# Tuning an antibody against the BAZ1A bromodomain

The starting design is an antibody Fv whose heavy-chain loops rest on a mostly helical face of the bromodomain of BAZ1A (UniProt Q9NRL2). All structures and binding effects described here are predicted by computation, and none is measured.

Target sequence: GGVHELSAFEQLVVELVRHDDSWPFLKLVSKIQVPDYYDIIKKPIALNIIREKVNKCEYKLASEFIDDIELMFSNCFEYNPRNTSEAKAGTRLQAFFHIQAQKL

Starting design: VH: QVQLQESGPGLVKPSQTLSLTCTVSGGSIDSGYSWHWIRQHPGKGLEWIGSIRYSGKTDYNPSLKSLVTISADTSKNQFSLKLSSVTAADTAVYYCARGPYRSDWHYYMDVWGQGTTVTVSS VL: DIQMTQSPSSVSASVGDRVTITCKASQSISSYVAWYQQKPGKAPEPLIYSASYLYSGVPSRFSGSGSGTDFTLTISSLQPEDFATYYCQQANSFPLTFGQGTKLEIK

The two are predicted to dock like this:
């Protein structure tokens, strides 16, 4: 998109990173610490990767940016049972994201 | 942006298998969403048939479970419904829809196809 | 299965009227309700998710409220384009289920 869209994507990613519930999503899940993760999750993604894609202007449409963030949450929910700290953090951060995304 | 379009035969004979396809454009079927089939009987409300997640996992309405198969073809960016042993009671408008995946499996349909009418008649 | 019962089944109203449609769940579903608008010959269109959140592009005259078992959709000042059938949907558990619909007609 244009310069204004990229600035909006950057602002939204910054708000997600600053949110208290961002901790499960900052970086890719460690293979060493969670060996089975990549057997279950085939399209891994995290906030640091999304932020880098924004900085490199890799998103041509707002929908591509939104899809990556939704994938990040979907991976969390697919891997983690609903009563885990990770899934609860994801639920709260996703709700925050949906409010912020209305501004796009 | 994301658009869904149903296709398939409009007339099916009793006891045959109803086969419908939903083509997704403006987005990818292997994005982190769920993909649903819903039907609407003449003059009646909406009935959820089932869904397939981006991961390939399926969930079916228990009332139809033994009769329904939902599958996805990522290479064609399509997902499909097969409903076996149809009767006149399966006459309906069939919709495909997209739902965001939620932690508690709370699916709201945020994009719908336009619907396709299927009549089951001899 | 969770049953969703809408009332009224139909309502006749005039442009400018305030209309309230209710939806009752057979068991608690927290706030996990969506509302859809359907015009004749067309697919349902999403209005509200999680009981009270409007989708982008939905006019602000639409609002939703409720939790537990009792939910409402309110149109604060009817416009000509609002005459349609409205459905609630519970999203608490599978199978996903819809209310039977409320038809809103011009008086």
């Amino acid at each position: 998109g244009g310069v204004h869209e990229l600035s909006a994507f950057e602002q939204l990613v910054v708000e997600l990173v600053r949110h208290d519930d961002s901790w499960p999503f900052l970086k890719l899940v460690s293979k060493i610490q969670v060996p089975d993760y990549y057997d279950i999750i085939k399209k891994p993604i995290a906030l640091n990767i999304i932020r880098e894609k924004v900085n490199k202007c890799e998103y041509k449409l707002a929908s591509e940016f939104i899809d990556d963030i939704e994938l990040m949450f979907s991976n969390c929910f697919e891997y983690n049972p609903r009563n885990t700290s990770e899934a609860k953090a994801g639920t709260r951060l996703q709700a925050f994201f949906h409010i912020q995304a209305q501004k796009l | 942006q994301v658009q869904l379009q149903e296709s398939g035969p409009g007339l099916v004979k009793p006891s045959q298998t109803l086969s419908l396809t939903c083509t997704v454009s403006g987005g990818s079927i292997d994005s982190g969403y769920s993909w649903h089939w819903i039907r609407q009987h003449p003059g009646k409300g909406l009935e959820w048939i089932g869904s397939i997640r981006y991961s390939g996992k399926t969930d079916y309405n228990p009332s139809l479970k033994s009769l329904v198969t939902i599958s996805a073809d990522t290479s064609k960016n399509q997902f499909s419904l097969k409903l076996s042993s149809v009767t006149a009671a399966d006459t309906a408008v069939y919709y495909c829809a997209r739902g965001p995946y939620r932690s508690d499996w709370h699916y709201y349909m945020d994009v719908w196809g336009q619907g396709t009418t299927v009549t089951v008649s001899s | 299965d969770i049953q969703m019962t809408q009332s009224p089944s139909s309502v006749s109203a005039s442009v400018g009227d305030r209309v309230t449609i209710t939806c009752k769940a057979s068991q608690s579903i927290s706030s996990y309700v969506a509302w859809y608008q359907q015009k004749p010959g067309k697919a349902p269109e999403p209005l509200i998710y999680s009981a009270s959140y409007l989708y982008s592009g939905v006019p602000s005259r639409f609002s939703g409220s409720g939790s537990g078992t009792d939910f409402t959709l309110t149109i604060s000042s009817l416009q000509p384009e609002d005459f349609a059938t409205y459905y609630c949907q519970q999203a608490n558990s599978f199978p996903l289920t819809f209310g039977q619909g409320t038809k809103l007609e011009i008086k």

The prefixes H: and L: mark the antibody's heavy and light chains, and target residues have no prefix. Numbering is sequential along each chain shown.

Target E78 attracts a cluster of partners: salt bridges from H:R53 and H:K57, and hydrogen bonds from H:S55 and H:Y101. H:Y54 lies against L71 and S74. In CDR-H1, H:D30 pairs with K43 and H:Y33 hydrogen-bonds to D67, while CDR-H3 reaches F77, T91, Q94 and H98. Each mutant is compared with its parent sequence, the best design so far.

## 1. H:R53Y/H:R102T/L:S50D

H:R53 forms a salt bridge with E78, H:R102 lies against H98 and hydrogen-bonds to it, and L:S50 has no stable target contact.

The swaps are predicted to be harmless but no improvement, so the parent sequence stays. H:Y53 and L:D50 find no lasting partner, and H:T102 only grazes F77 and Q94. New contacts elsewhere, including H:P100 against H98 and H:Y54 against E78, may offset the losses.

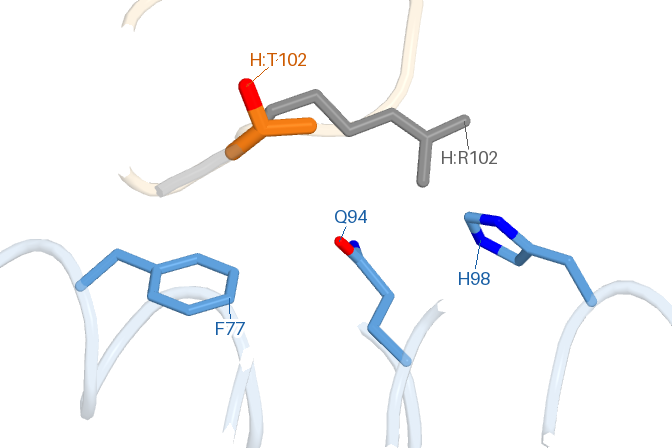
H:R102T with target F77, Q94 and H98, showing the old side chain in gray, the new one in orange and target residues in blue. These views use one predicted model apiece and draw its polar contacts as dashes; the description keeps to bonds found in a majority of the models.

## 2. H:R53Y/L:S50D

This mutant replaces the same E78 partner and noncontacting serine, but leaves H:R102, the partner of H98, alone.

It is far less likely to bind, by the model, and has no reliable placement on the target. Only position H:102 separates it from mutant 1, so threonine is favored over arginine in this background, perhaps because a short side chain lets CDR-H3 settle more easily.

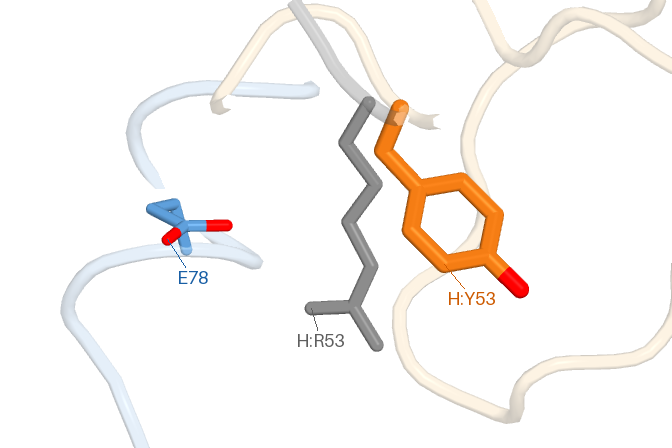
H:R53Y with target E78.

## 3. H:K57R/H:Y107A

H:K57 rests against E78 in a salt bridge, while H:Y107 has no persistent target contact.

The modelled interaction is essentially unchanged, and neither swap is kept. Neither new residue holds the target, and H:D30 trades its K43 salt bridge for a backbone hydrogen bond. A new bond from H:H106 to R82 may help compensate.

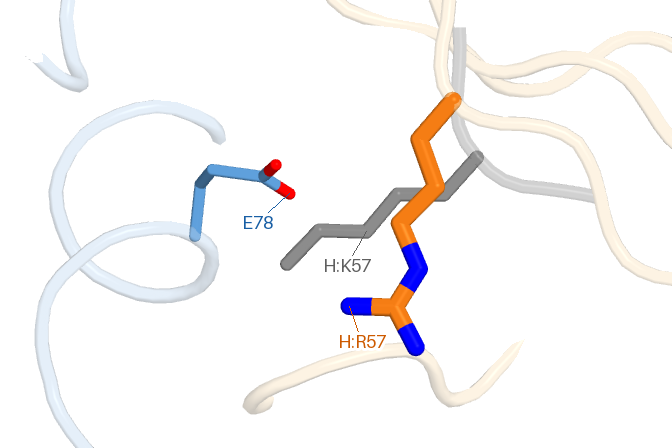
H:K57R with target E78.

## 4. H:Y54S

H:Y54, in CDR-H2, covers L71 and S74 and hydrogen-bonds to the N75 side chain and the backbones of S74 and N75.

The swap is computed to be strongly unfavorable and is dropped. No dependable bound arrangement emerges. Serine keeps a hydroxyl, but probably lacks both the reach to make those bonds and the surface to replace the ring.

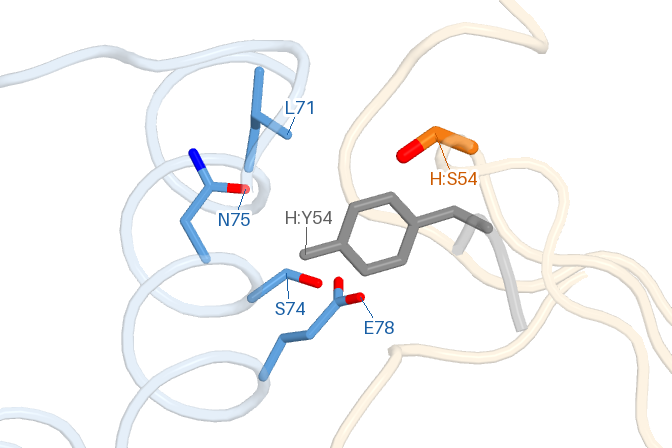
H:Y54S with target L71, S74, N75 and E78.

## 5. H:R53Y/H:R102T

The arginines that engage E78 and H98 are replaced, with the light chain untouched.

This mutant outperforms the parent sequence in silico, and both swaps carry forward. H:Y53 has no stable contact and H:T102 only brushes F77 and Q94, but H:P100 now meets H98 and L:Y53 meets I99. The benefit may come from this added packing. Comparison with mutant 1 indicates that L:S50D cancels the gain.

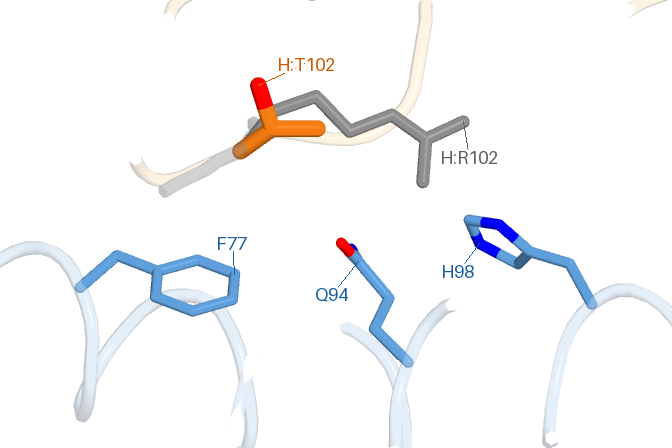
H:R102T with target F77, Q94 and H98.

## 6. H:K57R/L:S50D/L:Y55Q

H:K57 supplies the remaining salt bridge to E78. L:S50 and L:Y55, both in CDR-L2, have no lasting target contact.

The modelled interaction gets much weaker, and the parent sequence stands. Without a trustworthy bound structure, the loss cannot be assigned to one swap, although L:S50D is already suspect.

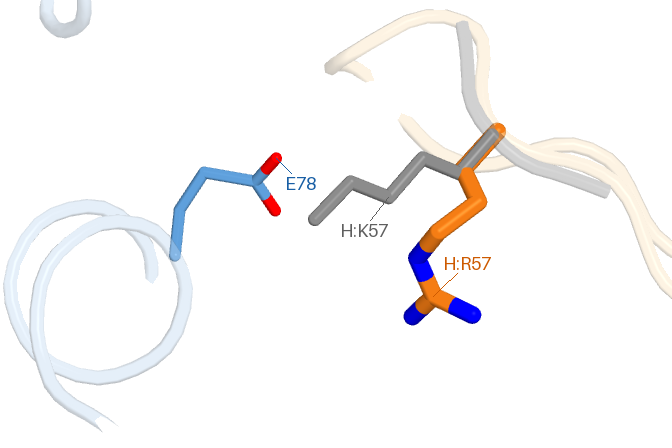
H:K57R with target E78.

## 7. H:K57R/H:H106R

The lysine paired with E78 changes along with H:H106, a CDR-H3 residue with no regular target partner.

The pair is predicted to be very harmful and is discarded. The antibody finds no convincing placement, even though L:S50D is absent. Two bulky arginines may be hard to accommodate, but their effects are not separated.

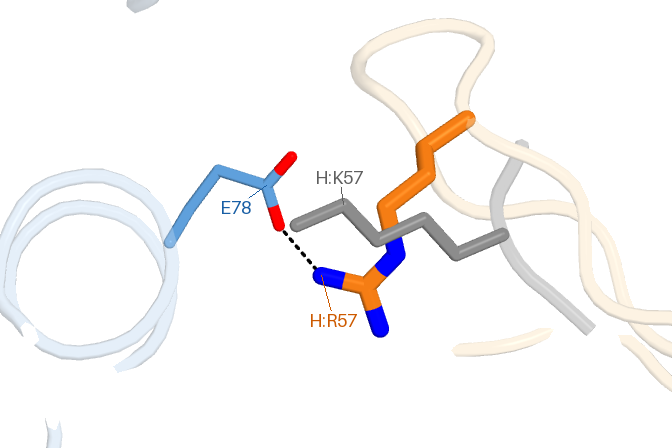
H:K57R with target E78.

## 8. H:K57R/H:D104G/L:S50D

H:K57 pairs with E78, H:D104 in CDR-H3 lightly touches R82, and L:S50 makes no consistent contact.

The mutant underperforms badly in silico and is not kept. Its position on the target is uncertain. Glycine removes a negative charge near R82 and could loosen the loop, but the other swaps may equally explain the loss.

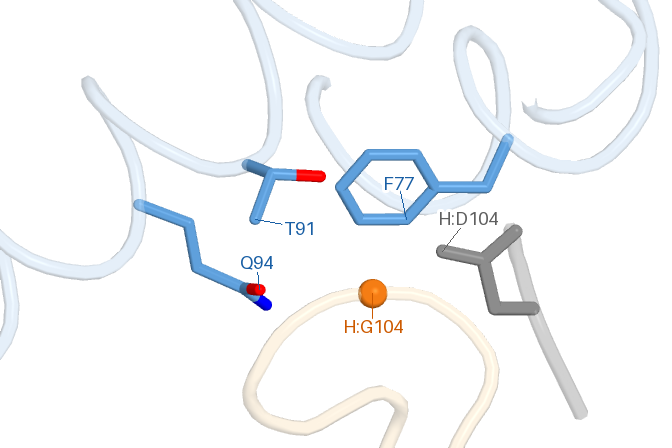
H:D104G with target F77, T91 and Q94, the old binder superimposed on the new pose.

## 9. H:K57R/L:S50D/L:L96W

Of these residues, only H:K57 holds the target, through E78. L:L96 lies in CDR-L3.

By the model, this mutant is much less likely to bind, so the parent sequence remains. No reliable complex is available to explain why. This part of CDR-L3 commonly meets the heavy chain, so tryptophan might disturb chain pairing.

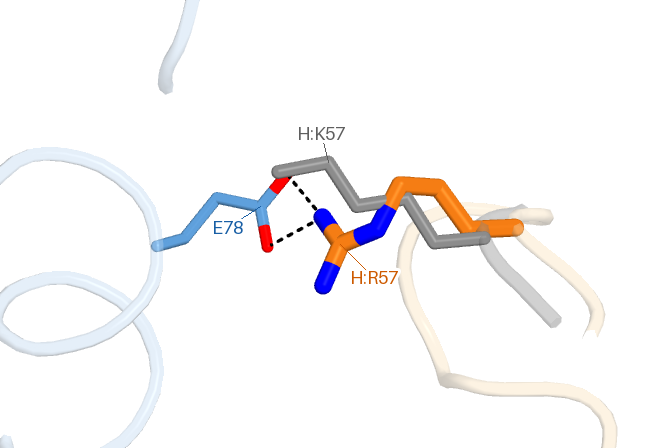
H:K57R with target E78.

## 10. H:W105F

H:W105, in CDR-H3, lies against R82.

The swap is computed to be favorable and enters the parent sequence. The smaller phenylalanine only skims R82, so contacts do not explain the gain.

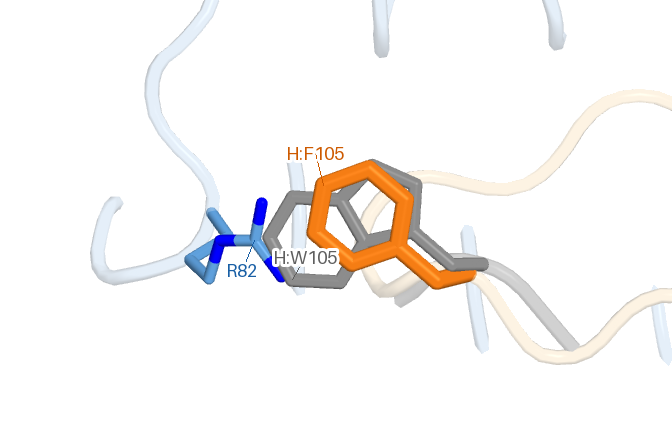
H:W105F with target R82.

## 11. H:K57R/L:S50D

H:K57 presses against E78 and pairs with its charge, while L:S50 still has no stable partner.

The modelled interaction gets weaker, and both swaps are dropped. H:R57 keeps the salt bridge but loses the packing, and L:D50 gains no contact. A looser fit at E78 or the added light-chain charge could be responsible.

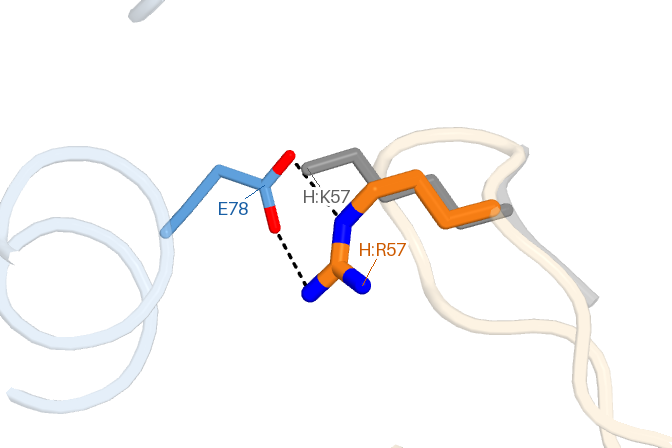
H:K57R with target E78.

## 12. H:G26Y/H:G32K/L:Y55S

In CDR-H1, H:G26 grazes S63 and the H:G32 backbone hydrogen-bonds to S74. L:Y55 just reaches Q102.

The combination is predicted to be severely harmful and is rejected. No well-defined complex results. Glycine permits tight approaches and unusual backbone angles, so large replacements may distort the loop, though the lost light-chain ring could also matter.

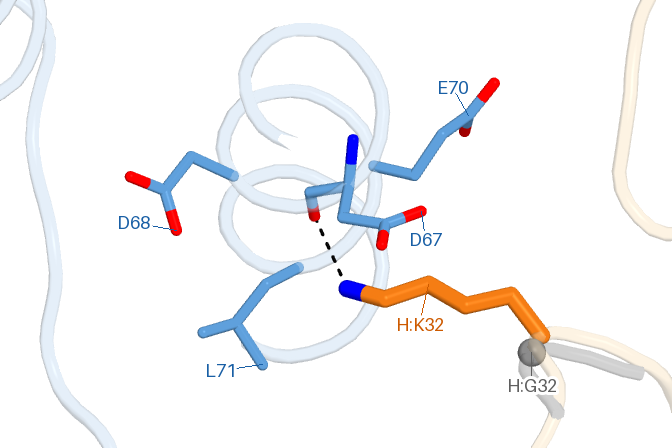
H:G32K with target D67, D68, E70 and L71, the old binder superimposed on the new pose.

## 13. H:S51Y/H:K57R/H:F105W

H:S51, in CDR-H2, has no persistent target contact. H:K57 sits against E78 in a salt bridge, and H:F105 skims R82.

This mutant is more likely to bind, by the model, and becomes the parent sequence. The restored H:W105 lies against R82, H:R57 only brushes E78, and H:Y51 has no stable target partner. H:Y53 now rests on S74 and hydrogen-bonds to it, and H:D30 packs against K43. Meanwhile, H:G32 and H:Y54 lose their bonds to S74, and H:Y54 leaves L71. The bulk of H:Y51 may reposition the loop, although no swap is isolated here.

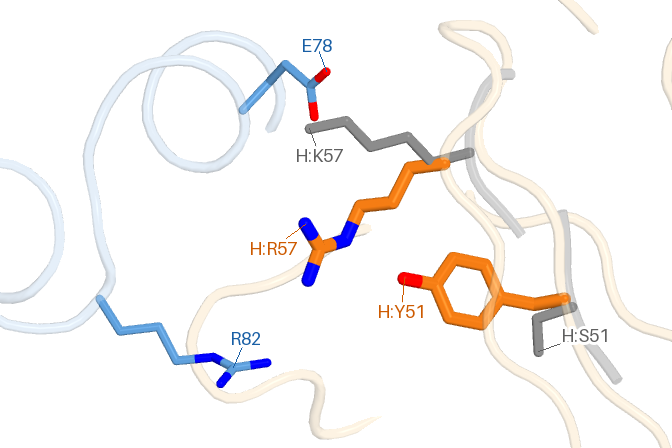
H:K57R/H:S51Y with target E78 and R82.

## 14. H:Y51S/L:S31R

Neither H:Y51 nor L:S31, in CDR-L1, makes a lasting target contact.

The mutant underperforms in silico and is not adopted. Neither new residue engages the target, yet H:Y53 releases S74, while H:G32 and H:Y54 recover their earlier contacts. This reversal supports an indirect shaping role for H:Y51, though L:S31R may contribute to the loss.

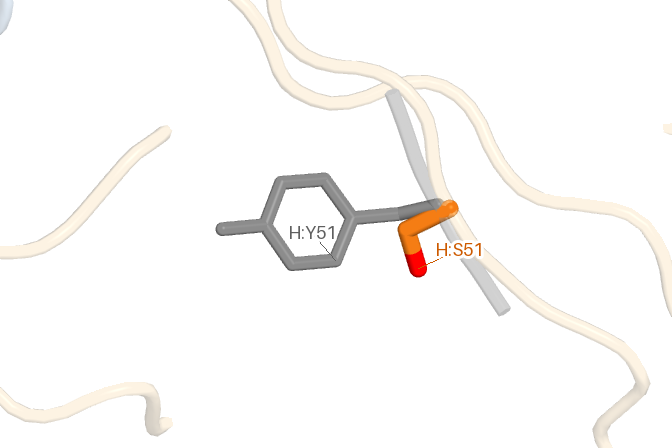
H:Y51S, with no target residue near enough to draw.

## The resulting design and its lessons

Mutant 13 is the best design overall. It differs from the start by H:S51Y/H:R53Y/H:K57R/H:R102T and far outperforms it in silico, with a moderately confident predicted interface.

Final design: VH: QVQLQESGPGLVKPSQTLSLTCTVSGGSIDSGYSWHWIRQHPGKGLEWIGYIYYSGRTDYNPSLKSLVTISADTSKNQFSLKLSSVTAADTAVYYCARGPYTSDWHYYMDVWGQGTTVTVSS VL: DIQMTQSPSSVSASVGDRVTITCKASQSISSYVAWYQQKPGKAPEPLIYSASYLYSGVPSRFSGSGSGTDFTLTISSLQPEDFATYYCQQANSFPLTFGQGTKLEIK

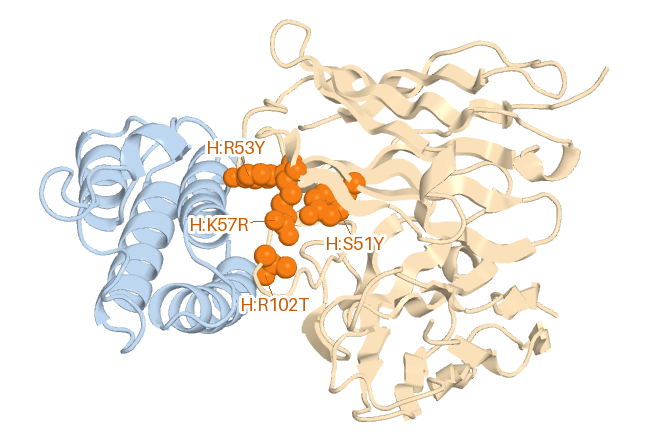
The whole final complex, with the target in pale blue, the binder in pale orange and side chains that differ from the start as orange spheres.

The predictions favor aromatic rings and small hydroxyl side chains across this helical face. Tyrosines supply both packing and hydrogen bonds: H:Y33 sits at D67 and E70, H:Y53 at S74 and E78, and H:Y101 at S74 and F77. H:T102 and H:S103 lie against F77 while bonding to Q94 and T91, respectively, and H:S55 bonds to E78.

Around them, acidic H:D30 pairs with K43, and H:P100 meets E70 and H98. An aromatic residue at H:105 faces R82, with both tryptophan and phenylalanine appearing in improved mutants. L:Y49, L:Y53 and the L:L54 backbone extend the interface over H98, I99 and Q102.

The predictions do not require salt bridges to E78, and H:K57R appears in better, unchanged and worse mutants. They favor keeping H:Y51, probably as loop support, and disfavor L:S50D. Serine at H:54 is strongly disfavored in the starting design, although that tyrosine is less prominent in the final interface. Large replacements for the CDR-H1 glycines also look risky, on the evidence of one combined mutant.